Side-chain substitutions in a minibinder against a MoaD/ThiS family protein

The starting design was a helical minibinder of 73 residues that lay against its target, a MoaD/ThiS family protein from Ectothiorhodospiraceae, mainly through its first helix. Nothing here was measured: the structures were predicted, and every statement about binding was inferred from them.

Target sequence: MRVTVSASIMLEDYLPTTESDGQNENSERTITLDLPEASGPLDVMKAAGIPEDAAPLISLNGAVIPRSRQSEQTINEGDHLHFMPSLKGG

Starting binder sequence: HLSPHQRTLIDAWPFVKFNFDVDVADGLSEKELRRPMERNLQKVKVMFGLTDDEVETFRQALLAALRAHLAAQ

Backbone model:
């Protein structure tokens, strides 16, 4: 299945460079990943190159995912995930 | 070049709002939300060098979102 990924500042530099990433620093990059069926948000995070110890917050199609549901959330073809640093652990 | 202040505001608001929204989605009660909200505002103020007026603007926006969330329950 194919999903798209973006990340905010401090995390966007982990994302794979696809070429000419010369946009303004205010623009968020979006990448496309091809993942196995039944992949969850944490599988997407890993495939996007965001380290596990970054422990980011996650949204699915603009809706935030509760921390308790991150491992269980269903991901479908064409979904978009966004990753944001957590302030709770800092 | 964007000014440091303009970049700061554009970067700072999503940090605090997204973190607040996840705490709401985690099921924290109104009482439980206040302390993390203030902690996060303090962190963002320091990280991004916000003025007290900017922090107050962010606080009021978060409180309005909290009121809307509670009214929808």
């Amino acid at each position: 299945m194919r999903v798209t990924v973006s990340a905010s500042i401090m995390l966007e530099d982990y994302l794979p460079t696809t070429e000419s990433d010369g946009q303004n620093e205010n623009s968020e990059r979006t990448i496309t990943l091809d993942l196995p069926e039944a992949s969850g948000p944490l599988d997407v995070m890993k495939a996007a190159g965001i380290p596990e110890d970054a422990a980011p917050l996650i949204s699915l199609n603009g809706a935030v995912i509760p921390r308790s549901r991150q491992s269980e959330q269903t991901i479908n073809e064409g979904d978009h995930l966004h990753f944001m640093p957590s302030l709770k652990g800092g | 070049h964007l000014s440091p202040h303009q970049r700061t505001l554009i970067d700072a608001w999503p940090f605090v709002k997204f973190n607040f929204d996840v705490d709401v989605a985690d099921g924290l009660s109104e009482k439980e939300l206040r302390r993390p909200m203030e902690r996060n505002l303090q962190k963002v103020k320091v990280m991004f060098g916000l003025t007290d007026d900017e922090v107050e603007t962010f606080r009021q926006a978060l409180l309005a979102a909290l009121r809307a969330h509670l009214a929808a329950q």

Along the binder's first helix, Asp11 met the target's Ile9, and Phe15 lay among its Ile9, Met10, Met84, Pro85 and Leu87. The binder's Phe18 covered the strand residues Leu57, Ile58, Ser59, His82 and Met84, together with Val64. Beside it, Asn19 hydrogen bonded to the target backbone at Pro85 and Leu87. Further along, the binder's Asp21, Val22 and Ala25 rested on the stretch from Val64 to Arg67, and Asp23 and Asp26 formed salt bridges with that target arginine.

From the second helix, Asn40 and Lys43 met the target's Leu87, Met47 its Met10 and Phe48 its Ile9. The third helix stood clear. In each round, substitutions were made in the binder and judged against the baseline, the best design up to that point.

1. F15M was expected to give a much stronger binder. Phenylalanine at this position in the first helix had touched the target's Ile9, Met10, Met84, Pro85 and Leu87, and methionine retained all of these except Ile9. The gain therefore did not come from reaching more residues. A flexible, unbranched side chain may have fitted this hydrophobic patch more comfortably than a rigid ring. Met15 entered the baseline.

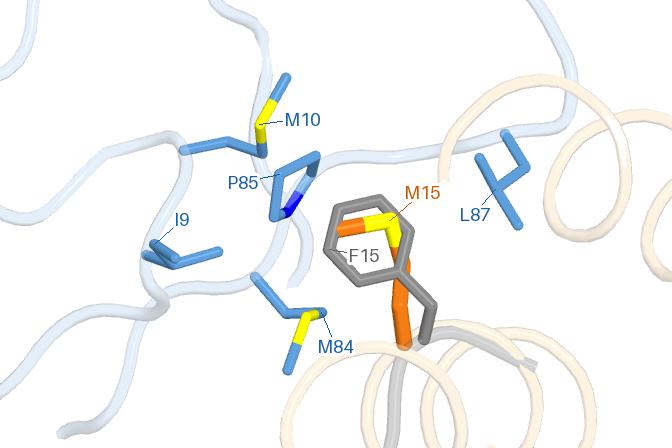
F15M is shown with the target's Ile9, Met10, Met84, Pro85 and Leu87, with the old side chain in gray, the new one in orange and target residues in blue. Each close-up shows one of several predicted models, with close polar atoms joined by dashes; the text follows the consensus of the predictions, so the two can differ.

2. The combination Q6E/V16I/P36A was expected to help. Positions 6 and 36 had no lasting contact with the target in either form, and Ile16, like the valine before it, only grazed the target's Leu87. Elsewhere, the binder's Val44 came to rest on Leu87, while Phe18 lost touch with the target's His82. Removing a proline from the second helix may have let it settle differently, but no single substitution could be credited. All three were carried forward.

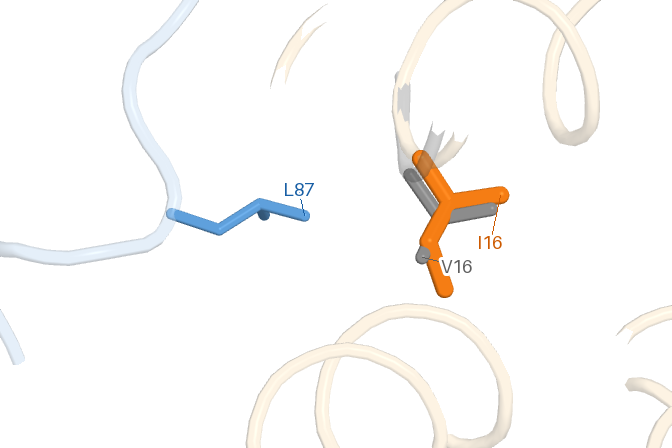
The V16I substitution is shown beside the target's Leu87.

3. T57G/A61G/R67D was expected to make little difference. All three binder positions lay in the third helix and stayed away from the target before and after. Glycine generally destabilizes a helix, and arginine to aspartate reverses a charge, yet the predicted binding registered no clear cost. The baseline was retained.

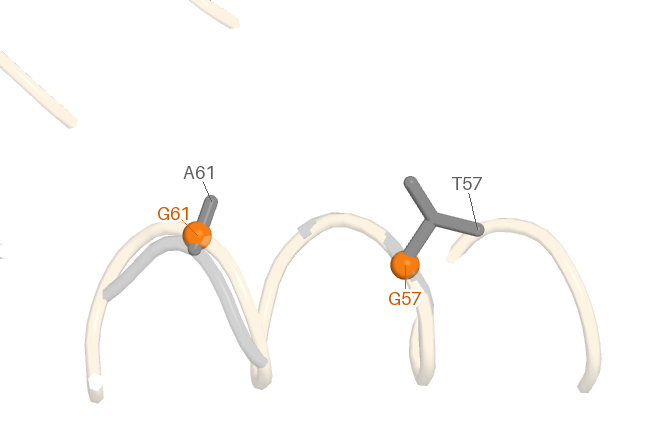
T57G and A61G are shown, with no target residue near enough to be drawn.

4. A25D was expected to hurt severely. Ala25, late in the first helix, had rested its methyl group against the target's Pro66, and with aspartate there the complex could no longer be modelled reliably. A larger, charged side chain probably suited this close nonpolar contact poorly, and it also added negative charge near the binder's Asp21 and Asp26. Alanine was kept.

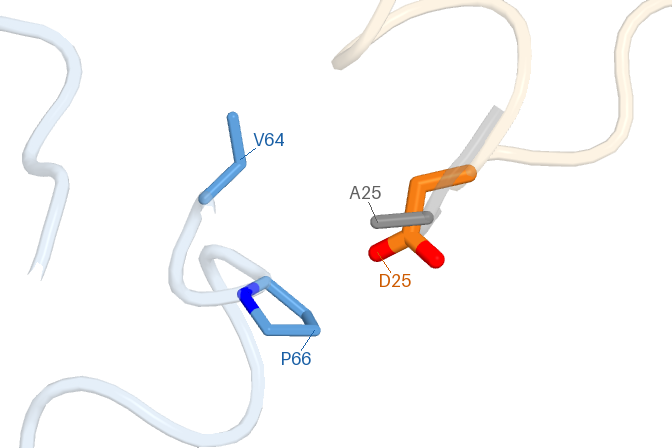
A25D is shown with the target's Val64 and Pro66.

5. With R7H/M15R/V44A, the design was expected to be a far weaker binder. Arg7 had only brushed the target's Asn26, but Met15 had filled the patch around Met10, Met84, Pro85 and Leu87, and Val44 had also leaned on Leu87. No dependable arrangement of the two chains emerged for the variant. Placing a charge in the hydrophobic patch was a plausible cause, as was shortening the side chain at position 44, though their effects could not be separated. The set was discarded.

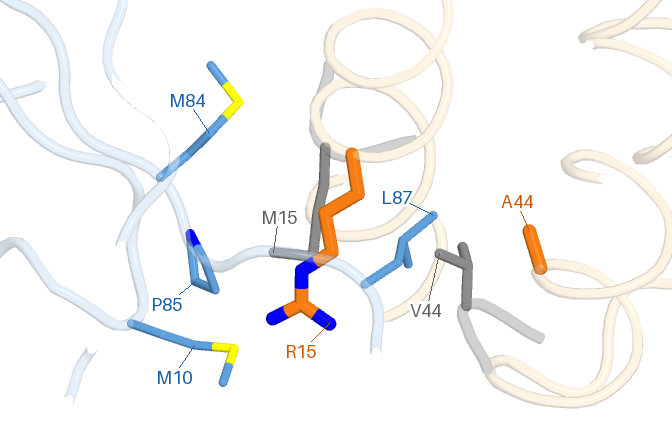
M15R and V44A are shown with the target's Met10, Met84, Pro85 and Leu87.

6. N19I was expected to weaken binding greatly. In the middle of the first helix, Asn19 had lain against the target's Leu57, Ser86 and Leu87 while hydrogen bonding to the backbone of Pro85 and Leu87. Isoleucine still touched Leu57 and Leu87, but its hydrocarbon side chain could form no hydrogen bonds. The binder's Met15 and Val44 also lost Leu87, and a new bond from Lys43 to the backbone of the target's Lys88 did not compensate. The asparagine amide appeared to hold this target loop in place for its neighbours, and it stayed in the baseline.

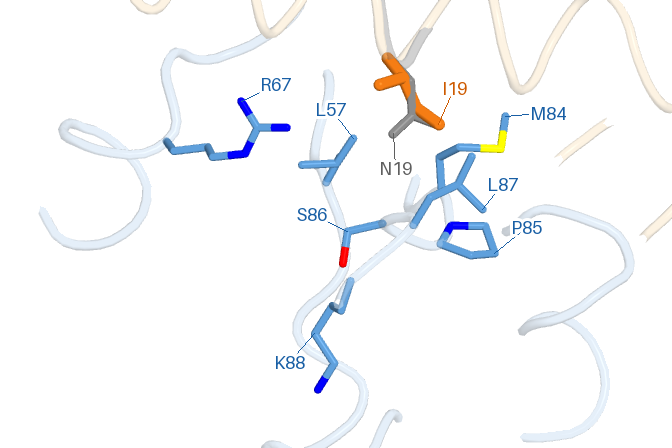
N19I is shown with target residues including Leu57, Pro85, Ser86, Leu87 and Lys88.

7. R7N/D21N/D26N was expected to hurt badly. Beforehand, Arg7 had been marginal to the interface, Asp21 had touched the target's Val64, and Asp26 had engaged the target's Arg67 through packing, a salt bridge and a backbone hydrogen bond. Afterwards, the binder could not be placed with any certainty. Asparagine has roughly the shape of aspartate but lacks its charge, so loss of the salt bridge was a reasonable explanation, although D26N was not tested alone. None of the three was kept.

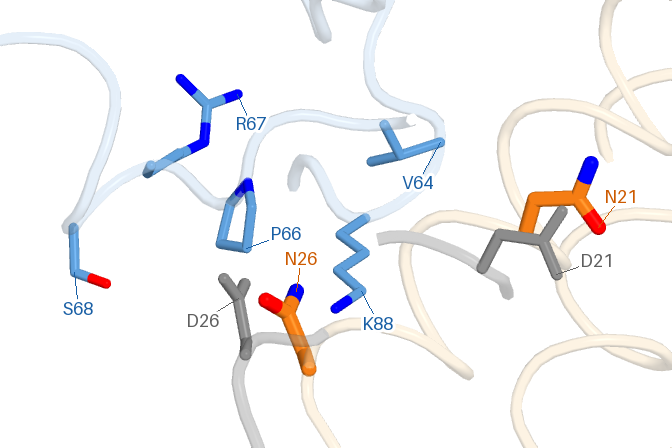
D26N and D21N are shown with target residues including Val64, Pro66 and Arg67.

8. For N19Y, the expectation was a much weaker binder. Where asparagine had bonded to the target backbone at Pro85 and Leu87, tyrosine left the complex without a trustworthy model. Its hydroxyl group can hydrogen bond, but sits at the far end of a bulky ring and probably could not reproduce the short reach of the amide. The baseline was unchanged.

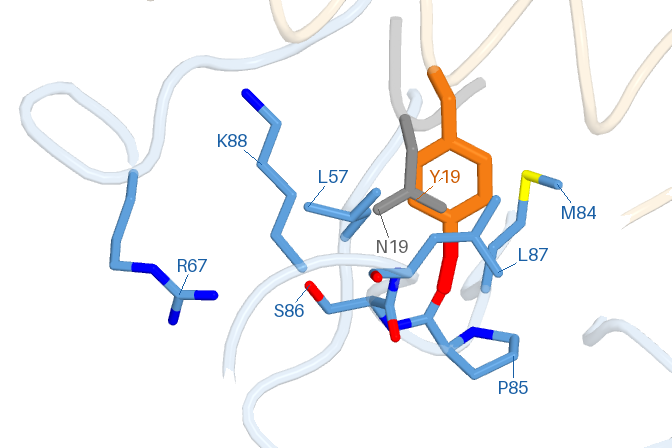
N19Y is shown with target residues including Leu57, Met84, Pro85, Ser86 and Leu87.

9. A61G on its own was expected neither to help nor to hurt. Neither alanine nor glycine at this third-helix position made a steady contact with the target, in agreement with round 3. The substitution was not adopted.

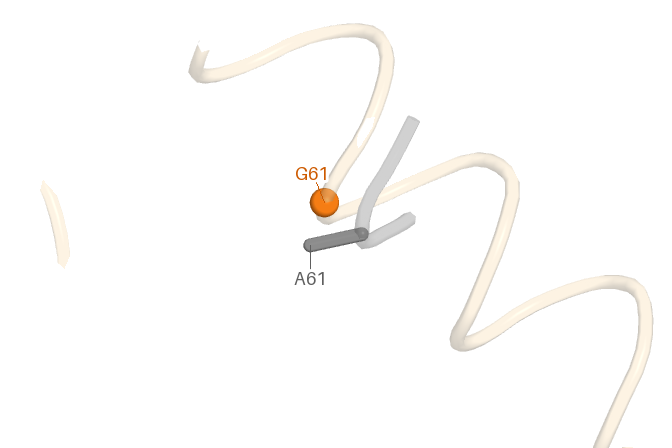
A61G is shown, with no target residue within drawing range.

10. A25I/D26N/F48L was expected to produce a far weaker binder, and no reliable complex was obtained. Phe48 in the second helix no longer had a steady target contact in the baseline, whereas Ala25 sat on the target's Pro66 and Asp26 was paired with its Arg67. A branched side chain may have crowded Pro66, consistent with round 4, and the acid at position 26 was again neutralized, as in round 7. Either could have accounted for the loss, and a structural role for Phe48 was not excluded. The substitutions were dropped.

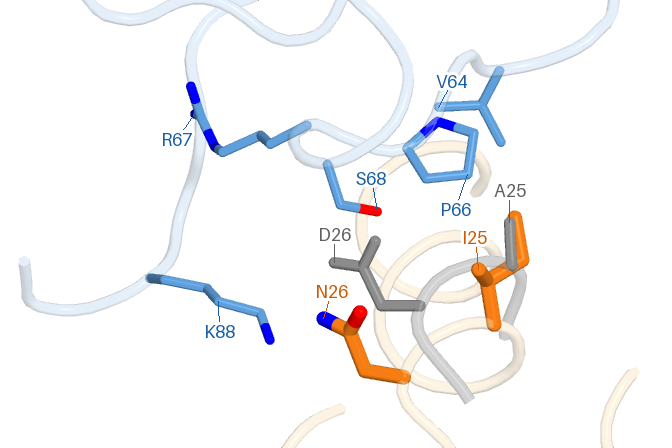
A25I and D26N are shown with target residues including Val64, Pro66 and Arg67.

11. L2A/R7E/D26E was expected to leave binding about where it was. Position 2, in the opening loop, remained out of contact, and Glu7 gave up the faint touch that arginine had made with the target's Asn26. The binder's Glu26 preserved the salt bridge, backbone hydrogen bond and packing with the target's Arg67, and also reached Pro66. Set beside the variants containing D26N, this suggested that charge mattered more than exact length at position 26. The baseline stood.

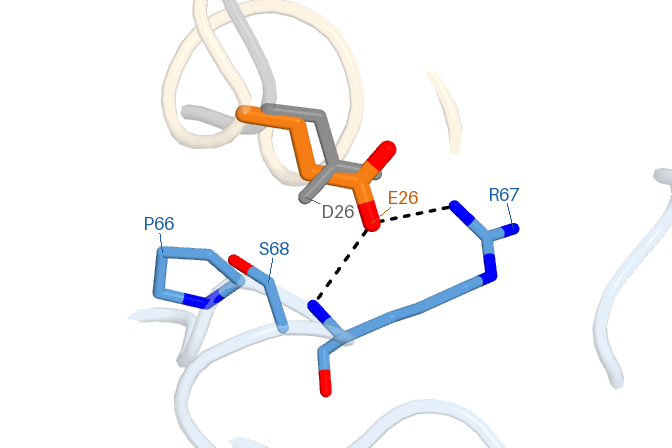
D26E is shown with the target's Pro66, Arg67 and Ser68.

12. Q42E was expected to have no appreciable effect. Although it neighboured the interface residue Lys43 in the second helix, position 42 engaged the target neither as glutamine nor as glutamate, so the added charge had no partner there. Glutamine was retained.

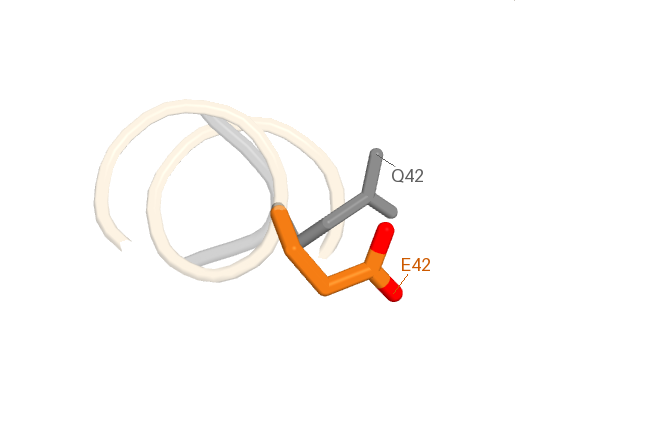
Q42E is shown, with no target residue close enough to appear.

13. N19Q was expected to hurt greatly. Glutamine kept the packing with the target's Leu57 and Leu87 and the hydrogen bond to the Leu87 backbone, and it formed a bond to Ser86, but the bond to the Pro85 backbone was lost. Further along the helix, Val22 and Asp26 ceased to pack against the target's Arg67, and Asp23 lost its salt bridge to it. One extra methylene group apparently disturbed the seating of the helix. Taken with isoleucine and tyrosine, this implied that the site required both an amide and the length of asparagine, which was kept.

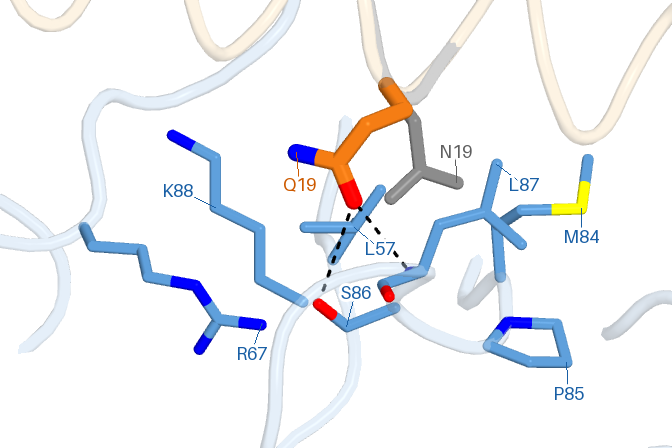
N19Q is shown with target residues including Leu57, Arg67, Pro85, Ser86 and Leu87.

14. The variant H5R/E6Q/M15S was expected to be a much weaker binder, and its position on the target was left unresolved. Neither His5 nor Glu6 had made lasting contact, which made the loss of Met15 the likeliest cause, though not an isolated one. Serine is short and polar, and would have left the target's Met10, Met84, Pro85 and Leu87 poorly covered. The baseline was kept.

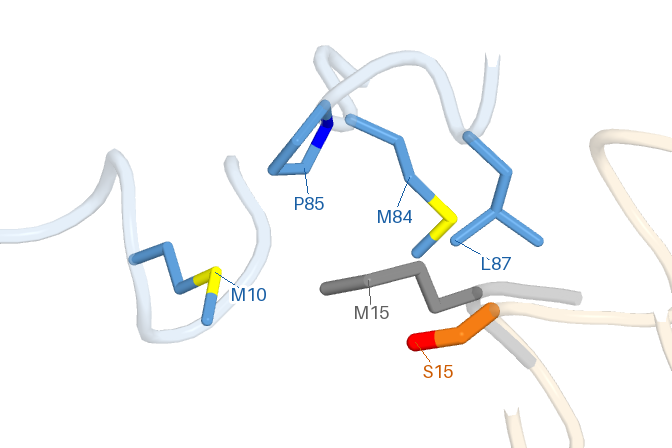
M15S is shown with the target's Met10, Met84, Pro85 and Leu87.

15. P14N was expected to give a stronger binder. Both proline and asparagine only skimmed the target's Met84, so the contacts did not explain the gain. Proline lacks the backbone hydrogen that helical bonding uses, and its removal may have relaxed the first helix just ahead of Met15. Asn14 joined the baseline.

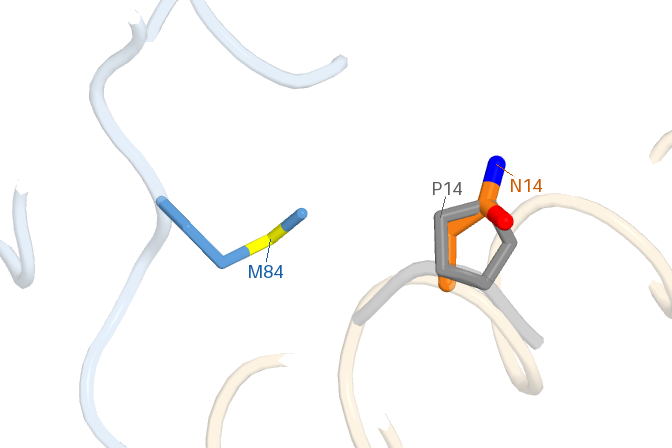
P14N is shown next to the target's Met84.

16. F18M was expected to be essentially neutral. Methionine covered the same target residues as phenylalanine had, namely Leu57, Ile58, Ser59, Val64 and Met84. This surface seemed to accept a large hydrophobic side chain whether or not it was aromatic, but the exchange that had helped at position 15 brought no benefit here. Phe18 remained.

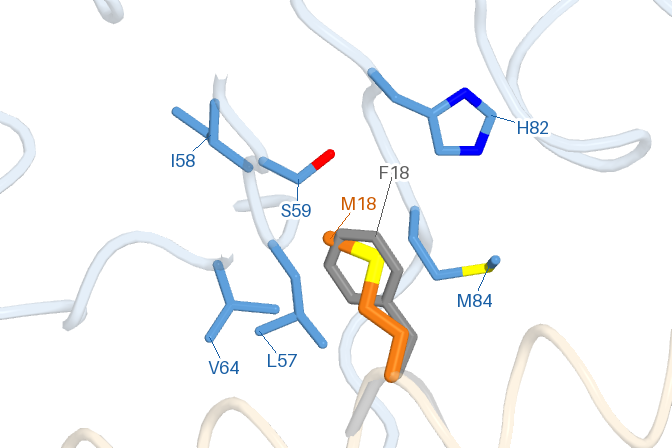
F18M is shown with the target's Leu57, Ile58, Ser59, Val64, His82 and Met84.

17. N14H was expected to bind about as well as the baseline. Histidine packed against the target's His82 and Met84, where asparagine had only a glancing contact with Met84. That closer packing brought no gain was consistent with the benefit in round 15 having come from the removal of proline. Asn14 was retained.

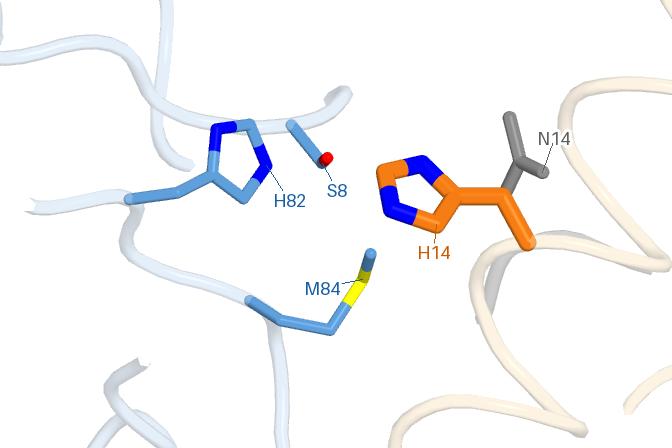
N14H is shown with the target's Ser8, His82 and Met84.

18. A72S was expected to change little. The position lay at the end of the third helix, where neither alanine nor the slightly more polar serine made steady contact with the target. It was not carried forward.

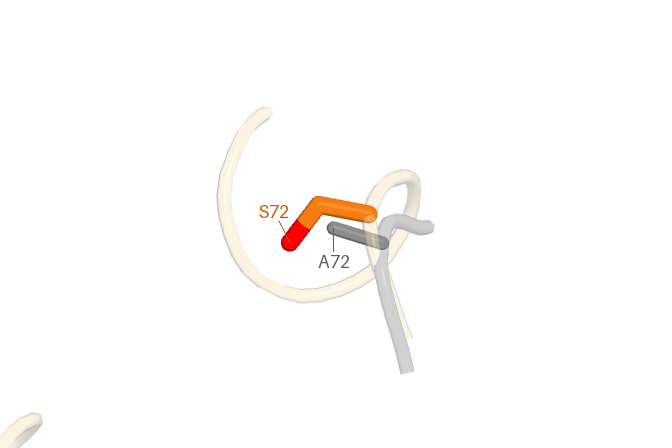
A72S is shown, with no target residue nearby to draw.

The best design overall was that of round 15, which carried Q6E/P14N/F15M/V16I/P36A and was expected to be a much stronger binder than the starting design. Its interface was predicted with confidence. Relative to the start, Val44 had joined the packing around the target's Leu87, and Lys43 bonded to the backbone of Gly89 as well as Leu87.

Final binder sequence: HLSPHERTLIDAWNMIKFNFDVDVADGLSEKELRRAMERNLQKVKVMFGLTDDEVETFRQALLAALRAHLAAQ

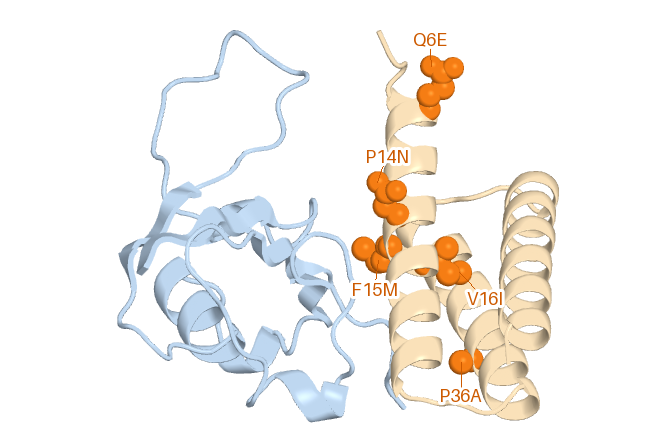
The whole final complex is shown with the target in pale blue, the binder in pale orange and the side chains that differ from the start as orange spheres.

For this target, the predictions favored an interface carried by the binder's first helix. They preferred a flexible hydrophobic residue, methionine, at position 15 against the target's Met10, Met84, Pro85 and Leu87, and accepted phenylalanine or methionine at position 18 over the Leu57 to Ser59 strand. Position 19 called for asparagine, bonded to the target backbone at Pro85 and Leu87. Small alanine was favored at position 25 against Pro66, and either acid at position 26 opposite the target's Arg67, with Asp23 alongside. Asn40, Lys43 and Val44 supported the target's Leu87 from the second helix, and position 14 fared better without proline.

The predictions argued against replacing Asn19, even with glutamine, and against aspartate at position 25. Less certainly, since these were tested only in combination, they disfavored a charged or small polar residue at position 15, bulk at position 25 and loss of the negative charge at position 26. The changes tried in the third helix and at position 42 offered no predicted gain.